The target is ribonuclease H from the Rhizobium/Agrobacterium group.

Target sequence: MNDNLHIYVDGSFSSDTQTGGWAFVVYHNEIQIASASGRLHARSNGHTEILALLRALEWIAISKTGEDIVVWSDSHYVVDGCNRLLKIWRNNGWKRVVANPRERKRAIPDLEEWQAVDRTLADLTSTIIRWCKGHSGSTGNEEADKLASVRLLDSGT

Starting minibinder sequence: MKHEEIVEAMRELQEELAKNPGRTKLVRRIRNPESDDPDKRVRITVERIGGAIHLEILEETLEDQ

Folding the sequences together gives this model.
């Protein structure tokens, strides 16, 4: 009954042009059944990484597959955010939780994206987020990386 | 919320593609929800290739003719 879907997400960023690319690829029984990518004006590499995750979670929500899903990211920012920091931020009123009062006044990076991730995850009961090593020969991670990176070369055509 | 328009478009296009097996590609343009500029759009493409579904979400700016 429950087959796992495996979704790999990745972002790519050029600070010279402030261009970001993001992608995800979806595998069922080692067969790619879907993929997505996009291009935007981006703030940072982290912005593209969280956007890739958010787009994957949104795809899961609209697909209503019923399968258990593992989402893979090579970003410690994304994985630590999803699995540890979201609950802390939400319970602390979406403020930084640090001992230093001066740092506590600084906004959470990518706050709007993290809030969207939190809301989307709240409705997903069979999805887990896990870390994978980048550039390690994982076909899914490498495909997501390539798809996101190609968006940095798109000159607007 | 701003991203909801993109999610709704993705859902609608995927449903339309599934209903029409003779079609392989659908494209929609919506206003960019991150911008107040009416010339800023988002192009959303859904395409069936080899049994798989591929999506693209690309920010655009409309140009004069």
């Amino acid at each position: 009954m429950n087959d796992n879907l495996h979704i790999y997400v990745d972002g790519s960023f050029s600070s010279d042009t402030q261009t970001g690319g993001w992608a995800f690829v979806v595998y069922h029984n080692e067969i790619q059944i879907a993929s997505a990518s996009g291009r935007l004006h981006a703030r940072s590499n982290g912005h593209t990484e969280i956007l890739a995750l958010l787009r994957a979670l949104e795809w899961i929500a609209i697909s209503k597959t019923g399968e258990d899903i593992v989402v893979w990211s090579d970003s410690h920012y994304v994985v630590d955010g999803c699995n540890r920091l979201l609950k802390i931020w939400r319970n602390n009123g979406w403020k930084r939780v640090v001992a230093n009062p001066r740092e506590r006044k600084r906004a959470i990076p990518d706050l709007e994206e993290w809030q969207a991730v939190d809301r989307t995850l709240a409705d997903l009961t069979s999805t887990i987020i896990r870390w994978c090593k980048g550039h390690s020969g994982s076909t899914g991670n490498e495909e997501a990386d390539k798809l996101a990176s190609v968006r940095l070369l798109d000159s607007g055509t | 919320m701003k991203h909801e328009e993109i999610v709704e478009a993705m859902r609608e296009l995927q449903e339309e593609l599934a209903k029409n097996p003779g079609r392989t590609k659908l494209v929609r343009r919506i206003r960019n929800p991150e911008s107040d500029d009416p010339d800023k759009r988002v192009r959303i493409t859904v395409e069936r290739i080899g049994g798989a579904i591929h999506l693209e979400i690309l920010e655009e700016t409309l140009e004069d003719q």

All structures and binding effects here are computed predictions, not measurements.

## Mutant 1: L55V and L58P

Problem: In the binder's third strand, L55 makes backbone hydrogen bonds with target S35 and S37 and rests on A36, while L58 lies against target G38, R39 and R151. Assume L55V and L58P are introduced. Is binding predicted to drop?

Solution: Yes, it is predicted to drop sharply, and the starting design remains the parent. No reliable bound arrangement emerges. Proline lacks a backbone NH and may disrupt the strand, though its effect cannot be separated from valine's.

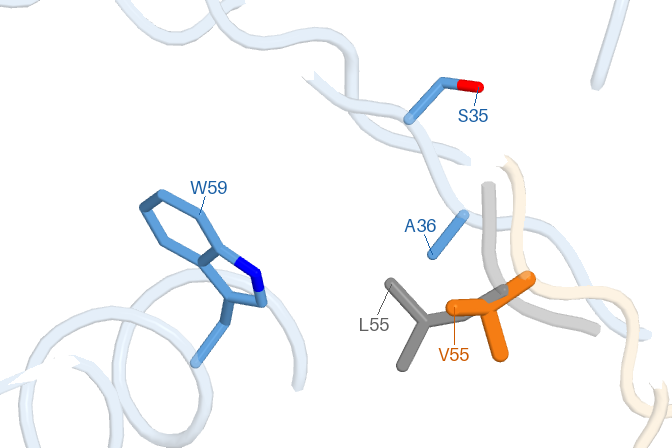
L55V near target S35, A36 and W59, with the old side chain gray, the new one orange and target residues blue. Here and below, any dashes link polar atoms that lie close in one sampled model; the discussion ignores those that don't recur across predictions.

## Mutant 2: V7L and R11Y

Problem: On the binder's first helix, V7 touches target E58 and R11 touches target I62. Will V7L with R11Y let the binder engage the target more strongly?

Solution: No, less strongly, according to the prediction. Both contacts persist and L7 also reaches I62, but binder E56 and L58 stop packing against target R151. The new side chains may shift the binder at the strand's expense.

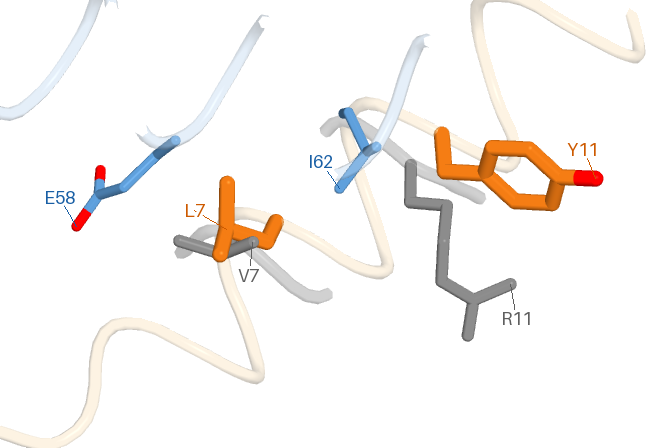
V7L and R11Y beside target E58 and I62.

## Mutant 3: H54L and L58I

Problem: Binder H54 hydrogen-bonds to target S35, and binder L58 contacts target G38, R39 and R151. What consequence do H54L and L58I have for binding?

Solution: Predicted binding becomes weaker. Isoleucine keeps the same neighbours, whereas leucine at 54 touches S35 without a side-chain hydrogen bond. That lost bond is a plausible cause, although H54L is not tested alone.

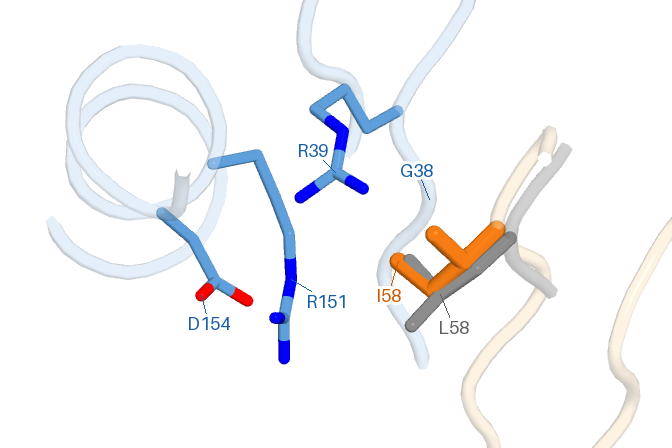
L58I with target G38, R39, R151 and D154.

## Mutant 4: L55S and I57Y

Problem: Binder L55 rests on target A36, and binder I57 on target W22. Their backbones pair with the target strand from S35 to R39. Could L55S with I57Y weaken the interaction?

Solution: Yes, it is predicted to weaken it greatly. These contacts survive and binder E59 gains a hydrogen bond to target R39, but binder L58 leaves target G38. Small, polar serine and bulky tyrosine may fit less well than the aliphatic originals.

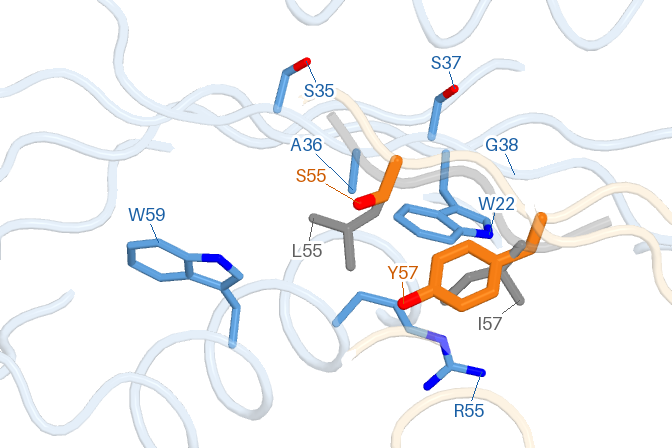
I57Y and L55S among target W22, S35 to G38, R55 and W59.

## Mutant 5: M1I, K2I and L58V

Problem: At the binder's N-terminus, M1 grazes target R119 and K2 grazes target E112. Binder L58 meets target G38, R39 and R151. Assume M1I, K2I and L58V are made. Is binding predicted to drop?

Solution: Yes, it is predicted to fall steeply. I1 brushes target E112 and E113, I2 has no lasting contact, and V58 retains only R39. Losing a positive charge near those glutamates could contribute, but this mutant cannot apportion the loss.

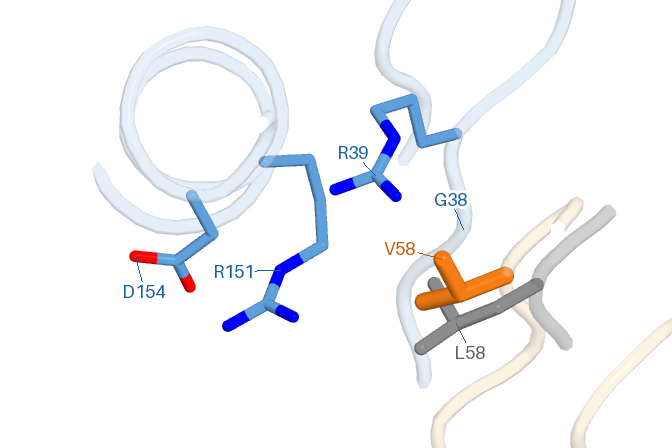
L58V beside target G38, R39, R151 and D154.

## Mutant 6: L58V

Problem: Binder L58 spans target G38, R39 and R151. Will L58V alone make the binder engage more strongly?

Solution: No, about as strongly in the prediction, so the parent stays. Valine again contacts only R39, suggesting that leucine's longer reach is dispensable. Mutant 5's loss therefore probably involves its N-terminal substitutions.

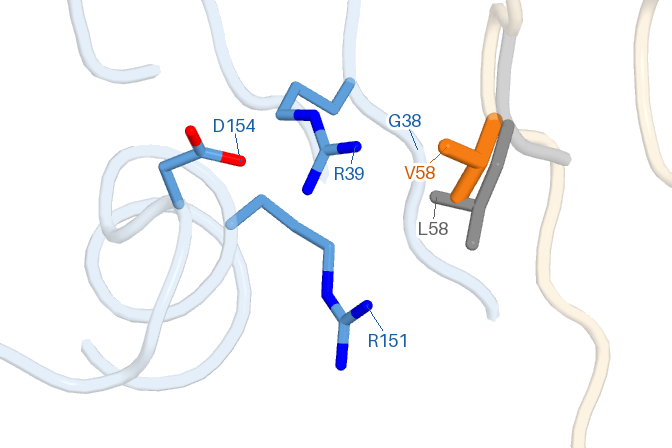
L58V alone, with target G38, R39, R151 and D154.

## Mutant 7: L58M

Problem: What consequence does L58M have for binding, given that this binder leucine lies against target G38, R39 and R151?

Solution: Essentially none; predicted binding is unchanged and the parent is kept. Flexible methionine preserves these contacts. The site seems to accept several nonpolar shapes, perhaps because the neighbouring arginines can adjust.

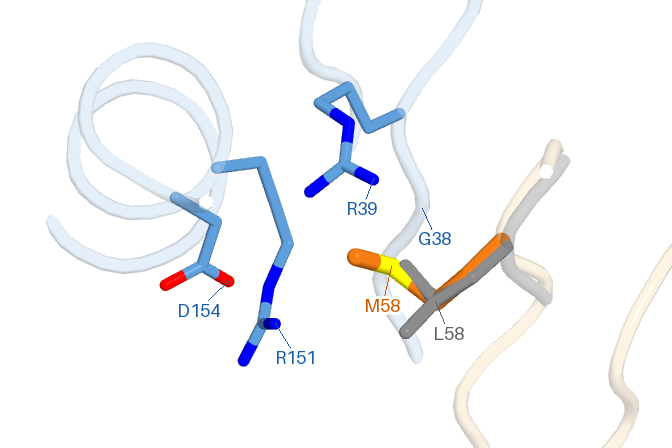
L58M next to target G38, R39, R151 and D154.

## Mutant 8: E59R

Problem: Binder E59, in the third strand, sits against target L40. Could E59R weaken the interaction?

Solution: Yes, a large loss is predicted. Arginine still touches L40 but brings a positive charge close to target R55. Repulsion is the likely explanation, and the original glutamate better suits these basic surroundings.

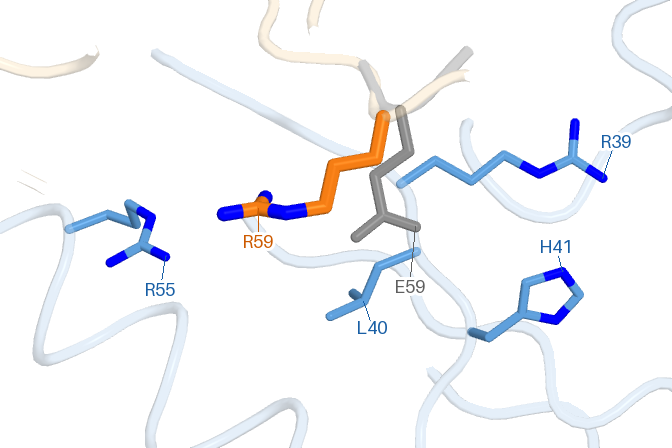
E59R near target R39, L40, H41 and R55.

## Mutant 9: I57Y

Problem: Binder I57 contacts target W22 and makes backbone bonds with S37 and R39. Assume only I57Y is introduced. Is binding predicted to drop?

Solution: Yes, it is predicted to drop. Tyrosine keeps these contacts, but binder L58 loses target G38 and binder E34 approaches the like-charged target E113. The ring may nudge the binder out of place. Mutant 4's larger loss suggests that L55S adds harm there.

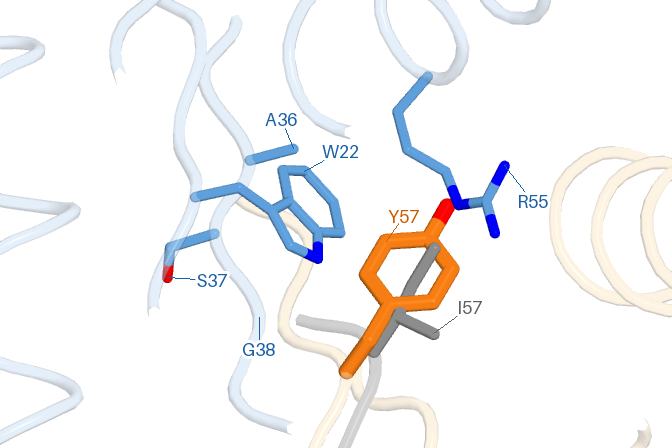
I57Y among target W22, A36, S37, G38 and R55.

## Mutant 10: I6G, I53M and I57Q

Problem: Binder I6 lightly touches target R55, I53 pairs through its backbone with target I33 and S35, and I57 meets target W22. Will I6G, I53M and I57Q together give stronger engagement?

Solution: No, weaker engagement is predicted. Strand pairing and the W22 contact remain, but G6 has no stable target contact and binder E56 no longer packs against target R151. Glycine may loosen the helix, and glutamine may be too polar beside W22; neither is tested alone.

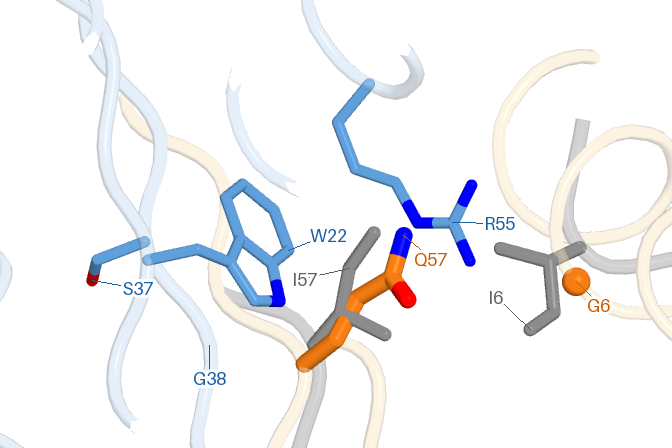
I57Q and I6G with target W22, S37, G38 and R55.

## Mutant 11: Q14M

Problem: Q14, on the binder's first helix, hydrogen-bonds to target W59. What consequence does Q14M have for binding?

Solution: Predicted binding becomes stronger, and this mutant becomes the parent. Methionine gives up the hydrogen bond and nestles against target W59 and I62. Covering this hydrophobic patch is probably worth more than the polar contact.

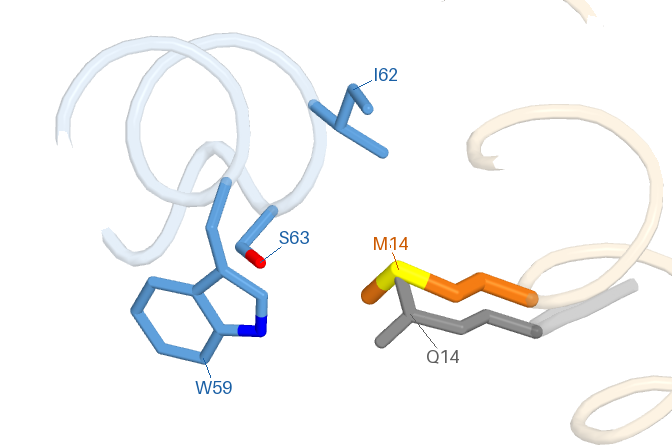
Q14M beside target W59, I62 and S63.

## Mutant 12: L17F, L58I and L62E

Problem: Binder L17, in the first helix, and L62, in the tail, have no persistent target contacts. Binder L58 touches target G38, R39 and R151. Could L17F, L58I and L62E weaken the interaction?

Solution: Unlikely; they are predicted to strengthen it, and all are carried forward. F17 and E62 make no lasting target contact, and I58 keeps leucine's partners. However, target R39 gains a backbone hydrogen bond from binder E59 and a salt bridge with binder D64. The tail may settle more favorably, though no single substitution can be credited.

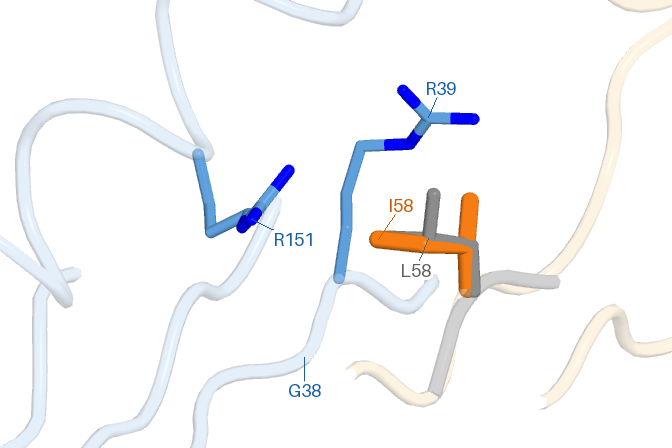
L58I against target G38, R39 and R151.

## Mutant 13: V7F and D64E

Problem: Binder V7 touches target E58, and binder D64 forms a salt bridge with target R39. Assume V7F and D64E are introduced. Is binding predicted to drop?

Solution: No, it is predicted to rise, and both join the parent. F7 covers target E58 and I62, binder M10 now also meets E58, and E64 keeps the bridge. Fuller helix packing may help, but leucine also reaches I62 in mutant 2, so that contact alone is no guarantee. The longer acid could contribute too.

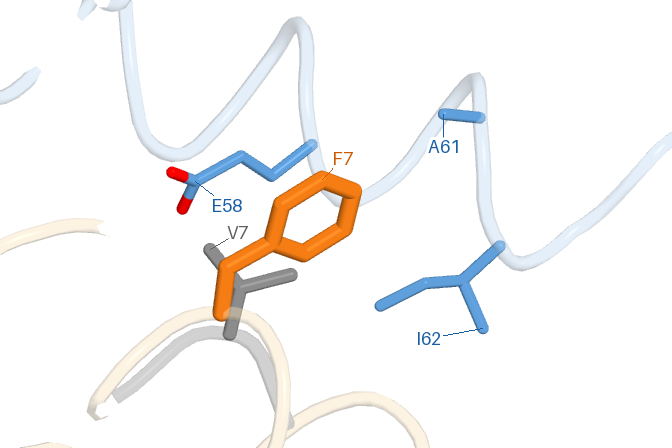
V7F with target E58, A61 and I62.

## Mutant 14: M1V, H54D and L55M

Problem: Binder M1 skims target R119, H54 hydrogen-bonds to target S35, and L55 rests on target A36 within the paired strand. Will M1V, H54D and L55M let the binder engage more strongly?

Solution: No, about as strongly by prediction, and the parent stands. The new residues keep these contacts, although binder H3 loses target E112. Preserving a hydrogen-bonding group at 54 and a long nonpolar side chain at 55 may explain the tolerance.

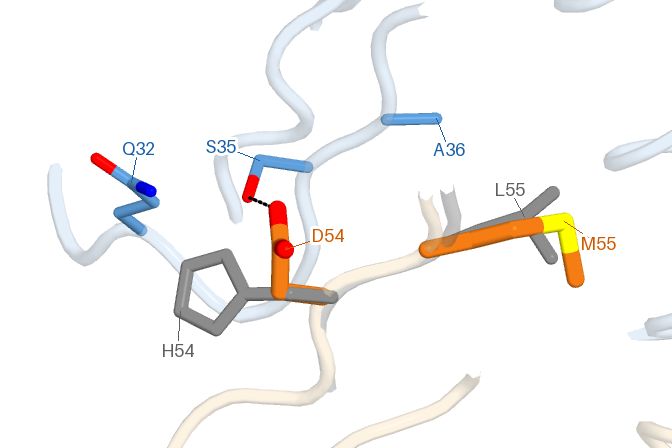
L55M and H54D near target Q32, S35 and A36.

## Mutant 15: M14Q, E56R and E59Y

Problem: Binder M14 covers target W59 and I62, E56 forms a salt bridge with target R151, and E59 contacts target R39, L40 and H41. What consequence do M14Q, E56R and E59Y have for binding?

Solution: Predicted binding becomes much weaker, and the binder sits differently. Q14 has no steady partner, R56 only brushes target S35, and Y59 moves to target W22 and pairs with S37. Undoing the hydrophobic contact while removing acids from a basic region probably unsettles the original arrangement.

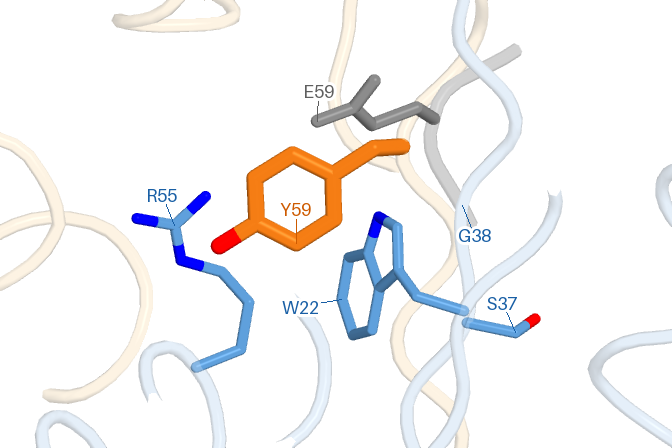
E59Y with target W22, S37, G38 and R55, the old binder overlaid on the new pose.

## Mutant 16: E56S

Problem: Binder E56 lies against target R151 and forms a salt bridge with it. Could E56S weaken the interaction?

Solution: Unlikely; it is predicted to stay similar, and the parent is retained. Serine only grazes target S37 and R151. The bridge apparently adds little, perhaps because water competes for these charges.

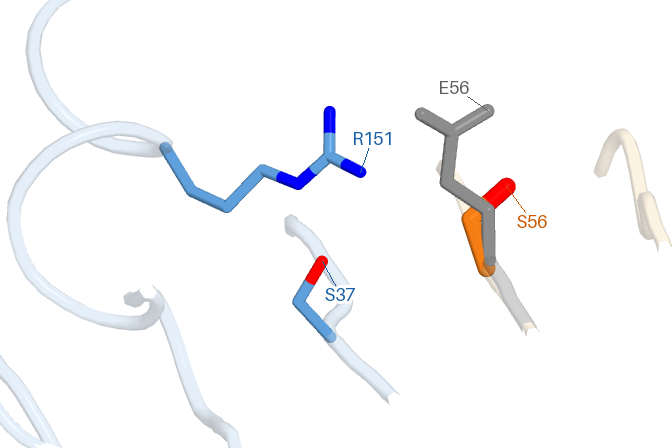
E56S beside target S37 and R151.

## Mutant 17: A52E and E56S

Problem: In the binder's third strand, A52 touches target I33 and E56 pairs with target R151. Assume A52E and E56S are combined. Is binding predicted to drop?

Solution: No, it is predicted to stay level, leaving the parent in place. E52 keeps I33 and adds packing and a hydrogen bond with target Q32, while S56 again makes only glancing contacts. Since E56S alone is neutral, the added Q32 interaction seems to offer little.

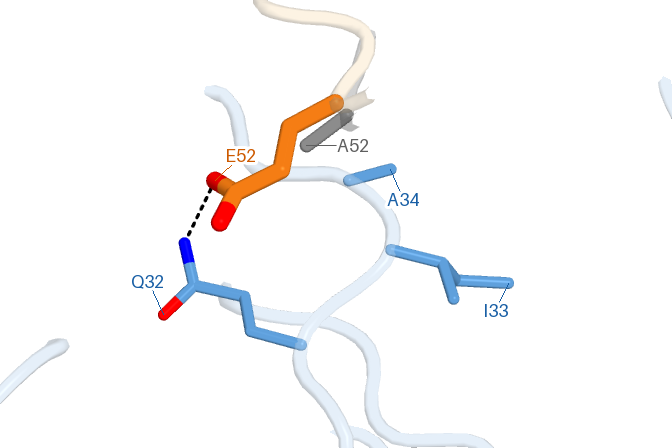
A52E near target Q32, I33 and A34.

## What the predictions favor

The best design is mutant 13, carrying V7F, Q14M, L17F, L58I, L62E and D64E. Its modelled interface is confident, and it is predicted to bind far better than the start.

Final sequence: MKHEEIFEAMRELMEEFAKNPGRTKLVRRIRNPESDDPDKRVRITVERIGGAIHLEIIEETEEEQ

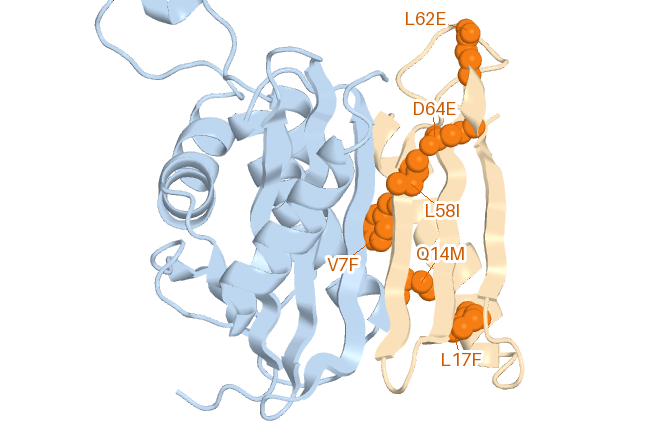
The final complex, with the target pale blue, the binder pale orange and side chains that differ from the start as orange spheres.

The predictions favor a binder strand whose residues 53, 55, 57 and 59 pair with the target backbone from I33 to R39. They favor leucine or methionine at binder 55, isoleucine at 57 against target W22, and a hydrogen-bonding side chain at 54 for target S35. Binder 58 accepts leucine, isoleucine, valine or methionine, while 52 and 56 have some latitude.

On the binder helix, they favor nonpolar F7, M10 and M14 over target E58, W59 and I62, with M14 the best-isolated gain. Near target R39 and R55 they favor acids, especially binder E59, with E64 bridging to R39.

They disfavor arginine at binder 59 and tyrosine at 57. Proline in the strand, glycine in the helix, polar residues at 55 or 57 and replacing K2 also merit caution, though that evidence comes only from combined substitutions.